# Nanobody variants against a Sphingobacterium glycosyltransferase

The target was a Sphingobacterium glycosyltransferase involved in cell wall biosynthesis.

Target sequence: MSMKLSIITVNLNDKKGLDATITSVINQTFQQFEYIVVDGLSNDGSLSLLESCSRINNWISEKDKGVYDAMNKGINMASGEYLLFLNSGDFLNTEHTLKNIVPHLLNTDIIYGDLIFDDQKHPHVYRYPDKLTVEFLFEASLGHPATFIRRDLFKQVGNYDTNYKIISDWVFFLRCILKECATTKHIDQIISVFDTNGMSSDPNNSNKITNERFHFLSNEFPLFYEEHLTHKANKQALTRIKSSKGFRLLKKLGVKKFQ

Starting nanobody (the binder), numbered sequentially: EVQLLESGGGEVQPGGSLRLSCAASGFTYDYYDDSWYRQAPGKQREWVSVINFGGKTRYAESVKGRFTISRDNAKNTLYLQMSSLRAEDTAVYYCVRVVPSIFFGPGGFYAYWGQGTLVTVKP

Predicted structure:
């Protein structure tokens, strides 16, 4: 009998985050899933959490070469039809989250819901688009801890590319959706609370991400990337034109060409 | 280069009204949520209201029924209509635009903050 869902948690020296993540998983009213934890040889007491949690179906603790290397180990351990990555510090929104989403896990390659993130002051709900566009995908990613991925996509596309240290999940989604034409479906449901600890205020990663993104888009999507840049430039020019006094006056006067 | 510029702050009597504006420029990405936050002197910053990219609005309980958030997409301008103002509404008001962004890793978000506009409700 094949399992519908595997949840994979990756941890490295984040005992507090790991505890929050595990707690959200074990408190789900729906429990018909495989739960896997890949620990990167933590030395902060994380192992005692793993040893004491009988709900975890399988876990390992060994050195890894980054977060995506650890995720790839989790993929190789998983047997579920769909995978959800819920890393230390991220947690499921409510005890009913899985009960409400699992009936939707069929007939679609990538099924994504929404996230809560905290900018250190207030939790924000972000609702992803129902229809994905190149414009969205080139500038943003699906919420990884709110996205259920058919496991067979990793056979088709390959596992996470560890040459990308920060954006490998985004790279995977673009390869799936834009190259392999993977099917997608948005579920209007908040799946998880995403830990943004320091992300919105840390500019040091911005340059590294920019370089990885440029490398990926220019090498794998050069024609689409060029058209994307042209489209952005045209939208900026049109926005300037539409906000000008001359344009607004003609629109107010009802001139058809300026509507 | 993206910018958020608030305006419309000032002094008002209790029970009065003000309309705050936030002009957004340089944004070409359509998938954003817009919010108002406020910070009274010596207090923590607090959320006031949000309008998502689909137009759905939400309000903090303390302002519900008195404040209305809206957005004019043609002008790329966010508004906060404030009425029945009270002394406790005195604060610096910030507009905030949240966009999903790969620049902060998987499922990352970036919050753009305006410089703020002061609203003073006289005692």
């Amino acid at each position: 009998m094949s399992m519908k869902l595997s949840i994979i948690t990756v941890n490295l020296n984040d005992k507090k985050g790991l505890d929050a993540t595990i707690t959200s998983v074990i408190n789900q009213t729906f429990q018909q899933f495989e739960y896997i934890v890949v620990d990167g040889l933590s030395n902060d007491g994380s192992l005692s959490l793993l040893e004491s949690c009988s709900r975890i179906n399988n876990w390992i603790s060994e050195k890894d070469k980054g977060v995506y290397d650890a995720m790839n180990k989790g993929i190789n351990m998983a047997s579920g039809e769909y995978l959800l990555f819920l890393n230390s510090g991220d947690f499921l929104n409510t005890e009913h989250t899985l009960k409400n989403i699992v009936p939707h896990l069929l007939n679609t390659d990538i099924i994504y819901g929404d996230l809560i993130f905290d900018d250190q002051k207030h939790p924000h709900v972000y609702r992803y688009p129902d229809k994905l566009t190149v414009e969205f995908l080139f500038e943003a990613s699906l919420g990884h801890p709110a996205t259920f991925i058919r496991r067979d996509l990793f056979k088709q596309v390959g596992n996470y590319d560890t040459n990308y240290k920060i954006i490998s999940d985004w790279v995977f989604f673009l390869r799936c959706i834009l190259k392999e034409c993977a099917t997608t479906k948005h579920i209007d449901q908040i799946i998880s609370v995403f830990d943004t600890n320091g992300m919105s205020s840390d500019p040091n990663n911005s340059n590294k991400i920019t370089n990885e993104r440029f490398h990926f888009l220019s090498n794998e999507f050069p024609l689409f990337y060029e058209e994307h840049l042209t489209h952005k430039a045209n939208k900026q020019a049109l926005t300037r034109i539409k906000s000008s006094k001359g344009f607004r006056l003609l629109k107010k006067l009802g001139v058809k060409k300026f509507q | 280069e993206v910018q958020l510029l608030e305006s419309g702050g000032g002094e008002v009597q209790p029970g009065g009204s003000l309309r705050l504006s936030c002009a957004a420029s340089g944004f070409t990405y359509d998938y954003y949520d817009d919010s108002w936050y406020r910070q009274a002197p010596g207090k923590q910053r607090e959320w006031v209201s949000v309008i998502n990219f689909g137009g759905k609005t939400r309000y903090a309980e303390s302002v519900k029924g008195r404040f209305t958030i809206s957005r004019d997409n043609a002008k790329n301008t966010l508004y906060l209509q404030m009425s029945s103002l009270r002394a406790e509404d005195t604060a610096v008001y910030y507009c905030v635009r949240v966009v999903p962004s790969i620049f902060f890793g998987p499922g990352g978000f970036y919050a753009y903050w305006g410089q703020g506009t002061l609203v003073t409700v006289k005692p």

All structures and binding outcomes below were computed predictions, with no experimental measurements behind them.

## 1. Phenylalanine in place of Tyr31

Phenylalanine in place of Tyr31, in the binder's CDR1, was flagged as possibly neutral for predicted affinity. The tyrosine had hydrogen-bonded to target Thr133 and, through its backbone, Tyr126, while resting against Pro129 and Phe136. Phenylalanine lost both bonds but lay against target Glu135 and Phe136, suggesting that the hydroxyl was dispensable, although contacts also shifted elsewhere. The starting design remained the reference.

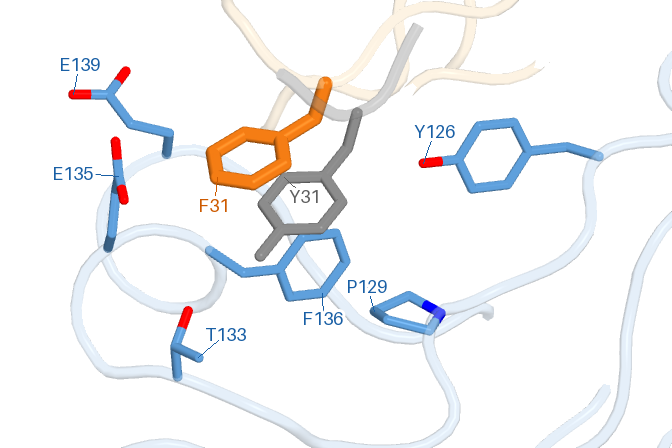
Phenylalanine (orange) in place of binder Tyr31 (gray), with target residues including Thr133 and Phe136 (blue). Only one of the repeated predictions is pictured each time, with dashes for its possible hydrogen bonds; some don't hold up in repeat predictions, and the text doesn't count them.

## 2. Valine in place of Ile102

With valine in place of Ile102 in CDR3, predicted engagement likely faded. Isoleucine had shared a backbone hydrogen bond with target Glu139 and nestled against Ala140, Trp170 and Arg213. The shorter valine may have filled this site less well in this background, but the candidate could not be placed reliably and was dropped.

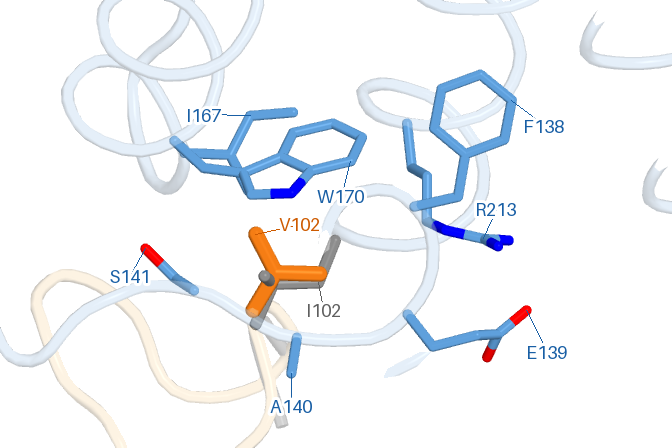
Valine in place of binder Ile102, with target Glu139, Trp170 and Arg213.

## 3. Mutations at positions 31, 53 and 108

In silico, with threonine in place of Tyr31, glutamate in place of Phe53 and leucine in place of Gly108, affinity declined sharply relative to the reference. The mutations removed a CDR1 ring from target Phe136, put a CDR2 charge near target residues 126–129, and added CDR3 bulk where glycine had grazed target Phe194 and Met199. No dependable structure emerged and no single cause could be assigned. All three were discarded.

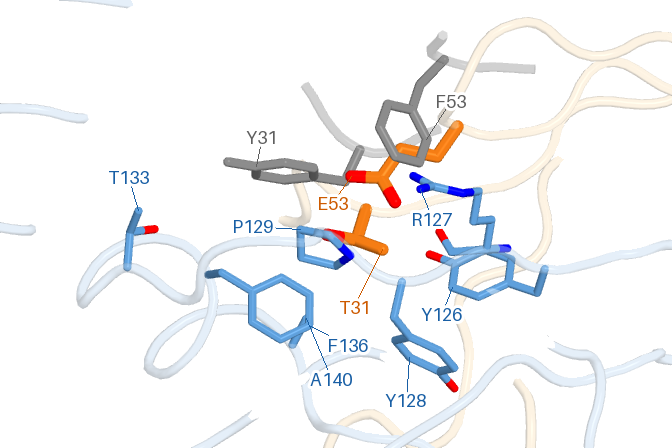
Threonine and glutamate in place of binder Tyr31 and Phe53, with target Tyr126, Pro129 and Phe136.

## 4. Glycine in place of Ile102

The candidate with glycine in place of Ile102 showed poorer predicted binding and was set aside. Glycine removed the side chain that had met target Trp170 and Arg213 and probably loosened CDR3. Either effect could have contributed, though the binding geometry was uncertain.

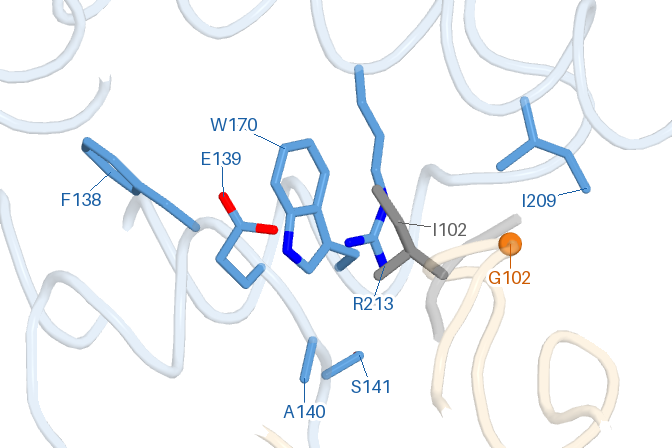
Glycine in place of binder Ile102, with target Glu139, Trp170 and Arg213.

## 5. Tyrosine in place of Arg58

Introducing tyrosine in place of Arg58, in CDR2, greatly raised predicted affinity. Arginine had only brushed target Val125, whereas tyrosine lay against target Arg127 and Asp188 and hydrogen-bonded to the latter. A neutral ring with a hydroxyl plausibly suited this mixed-charge patch better than another positive charge. Binder Asp33 and Tyr37 also gained hydrogen bonds to the target backbone, while binder Tyr29 lost one. This candidate became the reference.

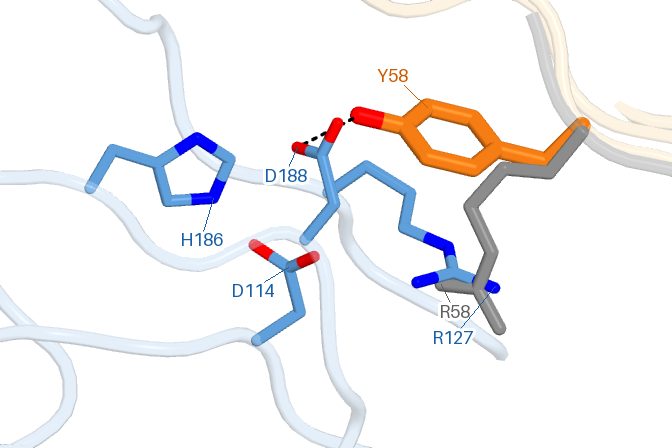
Tyrosine in place of binder Arg58, with target Arg127 and Asp188 and the old binder superposed on the new pose.

## 6. Mutations at positions 30, 52 and 101

Once the binder had asparagine in place of Asp30, tryptophan in place of Asn52 and histidine in place of Ser101, the modelled interaction was severely undermined. In the reference, CDR1 Asp30 formed a salt bridge with target Lys235, CDR2 Asn52 hydrogen-bonded to the backbone of target Arg127, and CDR3 Ser101 skimmed target Glu139. Lost charge pairing or crowding by tryptophan were possible causes, but the mutations were not separated and gave no trustworthy structure. None was kept.

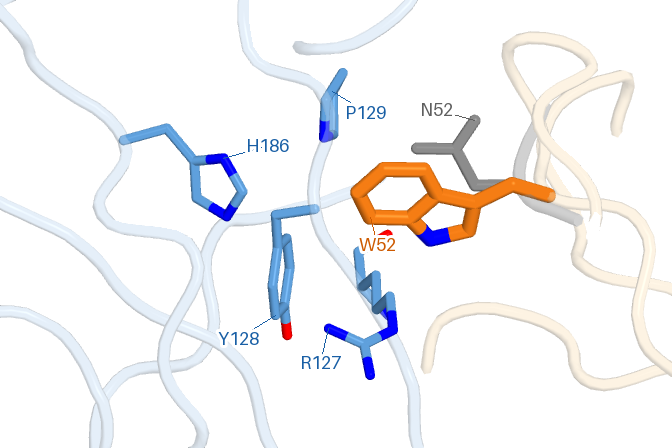
Tryptophan in place of binder Asn52, with target Arg127, Tyr128 and Pro129.

## 7. Asparagine in place of Asp33

Asparagine in place of Asp33, in CDR1, was flagged for a possible large gain in predicted affinity. Both residues sat against target Tyr126 and Arg127 and hydrogen-bonded to the Arg127 backbone, so the contacts did not explain the difference. A neutral amide may have been less costly to bury than a carboxylate. The mutation joined Tyr58 in the new reference.

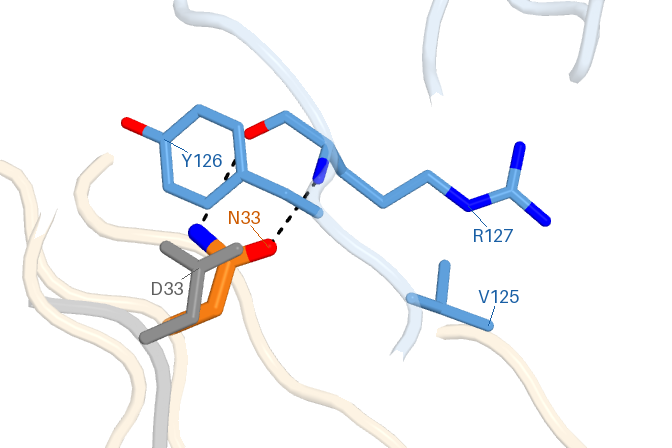
Asparagine in place of binder Asp33, with target Val125, Tyr126 and Arg127.

## 8. Leucine in place of Phe103

With leucine in place of Phe103 in CDR3, predicted engagement likely remained steady. The ring had leaned on Thr210 and Arg213 of a target helix, while leucine scarcely reached target Ile209 and Thr210. That aromatic packing apparently contributed little, and the reference stood.

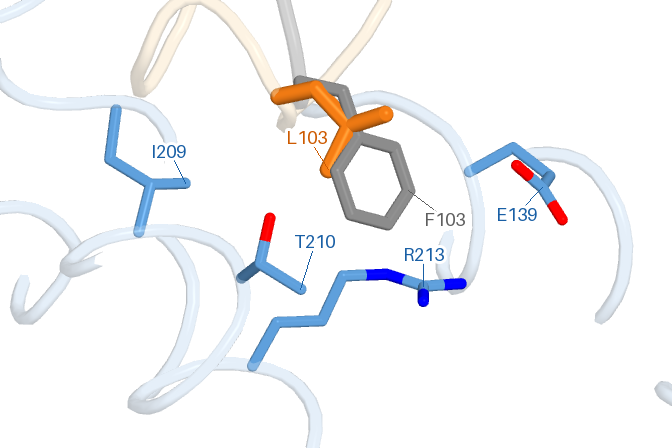
Leucine in place of binder Phe103, with target Ile209, Thr210 and Arg213.

## 9. Tryptophan in place of Tyr31

In silico, affinity with tryptophan in place of Tyr31 was on par with the reference, which was retained. Tryptophan kept the backbone hydrogen bond to target Tyr126 and the contacts with Glu135 and Phe136, but gave up Pro129 and Thr133. The site seemed to accept a larger ring without rewarding it.

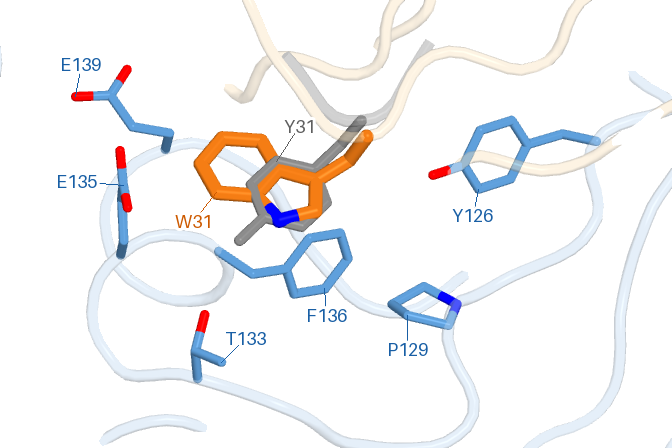
Tryptophan in place of binder Tyr31, with target Tyr126, Glu135 and Phe136.

## 10. Phenylalanine in place of Tyr31, revisited

The candidate with phenylalanine in place of Tyr31, now alongside binder Asn33 and Tyr58, showed essentially unchanged predicted binding. Like tryptophan, phenylalanine lost target Pro129 and Thr133 while holding Tyr126, Glu135 and Phe136, again implying that the hydroxyl mattered little. The reference was not replaced.

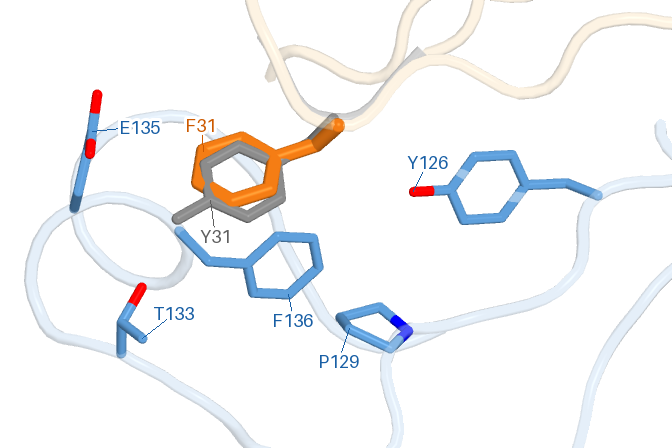
Phenylalanine in place of binder Tyr31, with target Pro129, Thr133 and Phe136.

## 11. Mutations at positions 31, 103 and 106

Introducing phenylalanine in place of Tyr31, glutamate in place of Phe103 and asparagine in place of Pro106 raised predicted affinity. Binder Phe31 behaved as in candidate 10. In CDR3, Glu103 exchanged packing for a salt bridge with target Arg213, and Asn106 only grazed target Ile166 and Met199, where proline had rested on Met199. Elsewhere, binder Phe109 reached target Phe194, and binder Trp113 hydrogen-bonded to target His124. The salt bridge was a plausible contributor, but no candidate isolated it. All three mutations entered the reference.

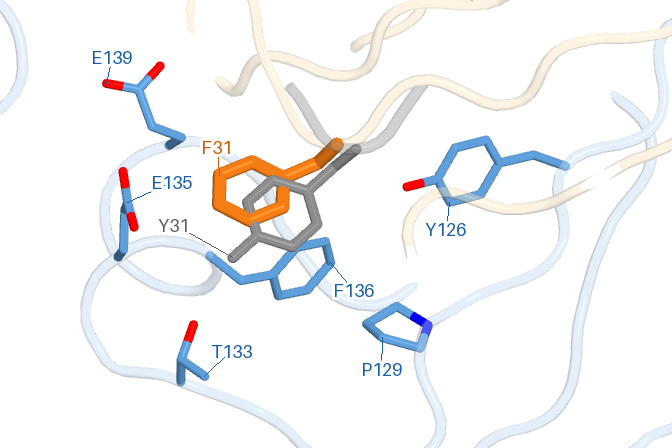
Phenylalanine in place of binder Tyr31, with target Tyr126, Glu135 and Phe136.

## 12. Valine in place of Ile102, revisited

Once valine was put in place of Ile102, the modelled interaction was preserved as in the reference. Valine lost target Ile167 but kept the backbone bond to Glu139 and the packing against Trp170 and Arg213. The contrast with candidate 2 suggested that tolerance of a shorter side chain depended on the rest of the interface. Isoleucine was retained.

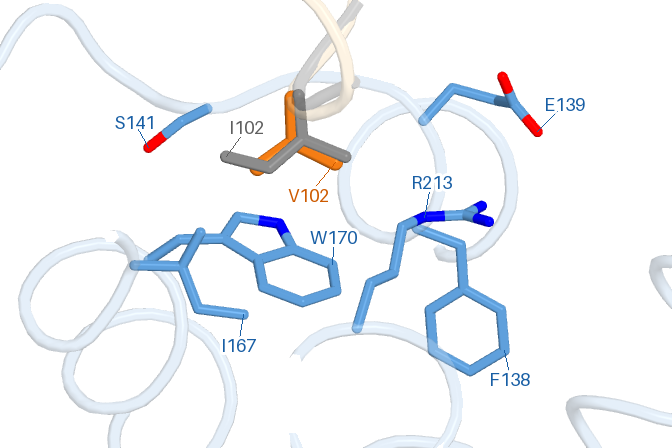
Valine in place of binder Ile102, with target Glu139, Ile167 and Trp170.

## 13. Lysine in place of Ser101

Lysine in place of Ser101, in CDR3, was flagged as possibly making no difference to predicted affinity. Serine had lightly touched target Glu139 and Ala140. Lysine formed no salt bridge with that glutamate and instead approached the like-charged target Lys232, while binder Ile102 lost contact with target Arg213. The contacts did not explain why this carried no evident cost. Serine stayed.

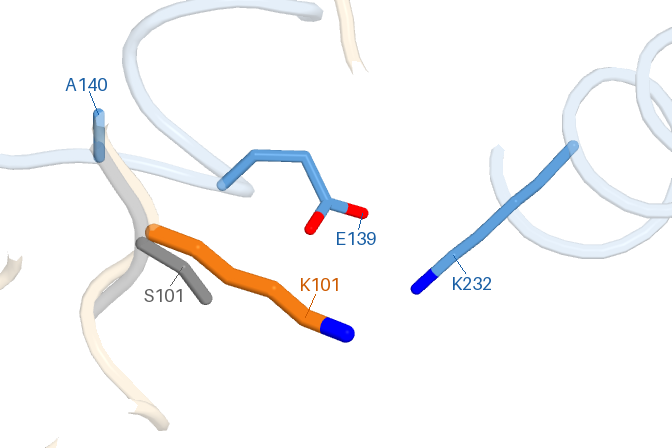
Lysine in place of binder Ser101, with target Glu139, Ala140 and Lys232.

## 14. Mutations at positions 54, 106 and 110

With glutamate in place of Gly54, proline in place of Asn106 and proline in place of Tyr110, predicted engagement likely held steady. CDR2 Gly54 had made no lasting contact. Glutamate hydrogen-bonded to the backbone of target Asp130 and Lys131, but repulsion from Asp130 may have offset this. CDR3 positions 106 and 110 made marginal contact at most, before or after. The reference was kept.

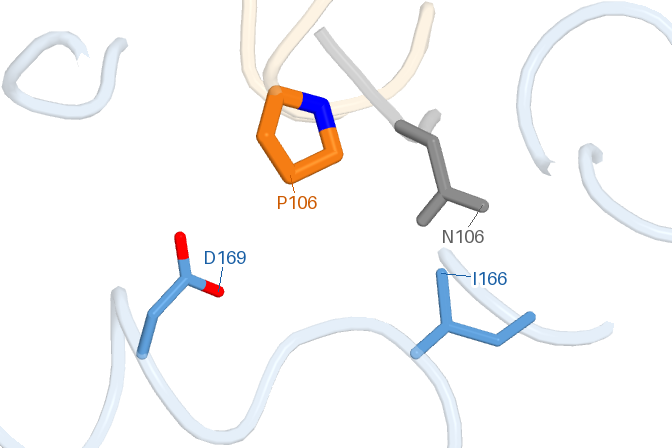
Proline in place of binder Asn106, with target Ile166 and Asp169 and the old binder superposed on the new pose.

## 15. Mutations at positions 54, 102 and 110

In silico, with glutamate in place of Gly54, proline in place of Ile102 and arginine in place of Tyr110, affinity roughly matched the reference. Binder Glu54 repeated its mixed contacts, and Arg110 just reached target Phe117. Proline, which lacks an amide hydrogen, lost the backbone bond to target Glu139 and the packing against Ile167 and Trp170, but lay against Glu139, Ala140 and Arg213. Compensation among the mutations could not be excluded, and none was adopted.

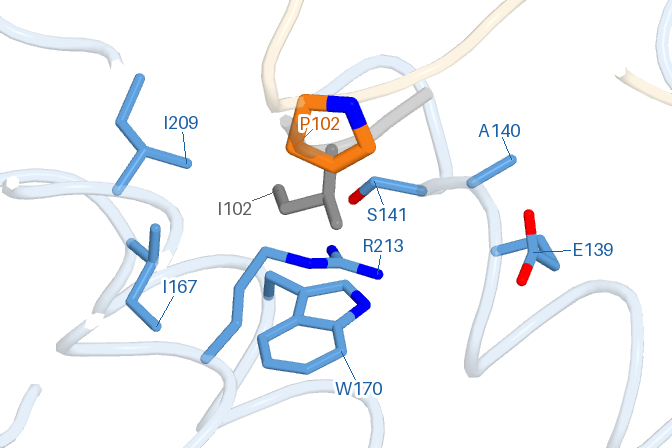
Proline in place of binder Ile102, with target Glu139, Ala140 and Arg213.

## Final design and target preferences

Candidate 11 ranked best overall, with predicted binding far better than the starting design's and a confidently modelled interface. Its mutated residues were Phe31, Asn33, Tyr58, Glu103 and Asn106.

Final sequence: EVQLLESGGGEVQPGGSLRLSCAASGFTYDFYNDSWYRQAPGKQREWVSVINFGGKTYYAESVKGRFTISRDNAKNTLYLQMSSLRAEDTAVYYCVRVVPSIEFGNGGFYAYWGQGTLVTVKP

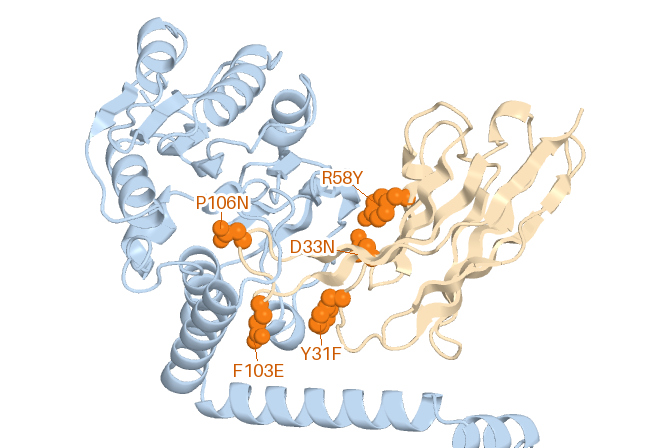
The final complex, with the target pale blue, the binder pale orange and side chains differing from the start as orange spheres.

The predictions most clearly favored neutral, hydrogen-bonding side chains around target Arg127: tyrosine at binder position 58, reaching target Asp188, and asparagine at 33, against the target backbone. At binder position 31, tyrosine, phenylalanine and tryptophan served about equally against target Phe136. Isoleucine was the safest choice at 102, beside target Trp170, and glutamate at 103, paired with target Arg213, was favored as part of a combination. Binder Pro100 and Phe109 provided nonpolar packing against target Tyr126, but were never varied.

The predictions disfavored arginine at binder position 58, aspartate at 33 and, in the starting background, glycine or valine at 102. They also argued against the combinations in candidates 3 and 6, which removed the ring at 31 or the salt bridge at 30 while adding bulk elsewhere in the interface.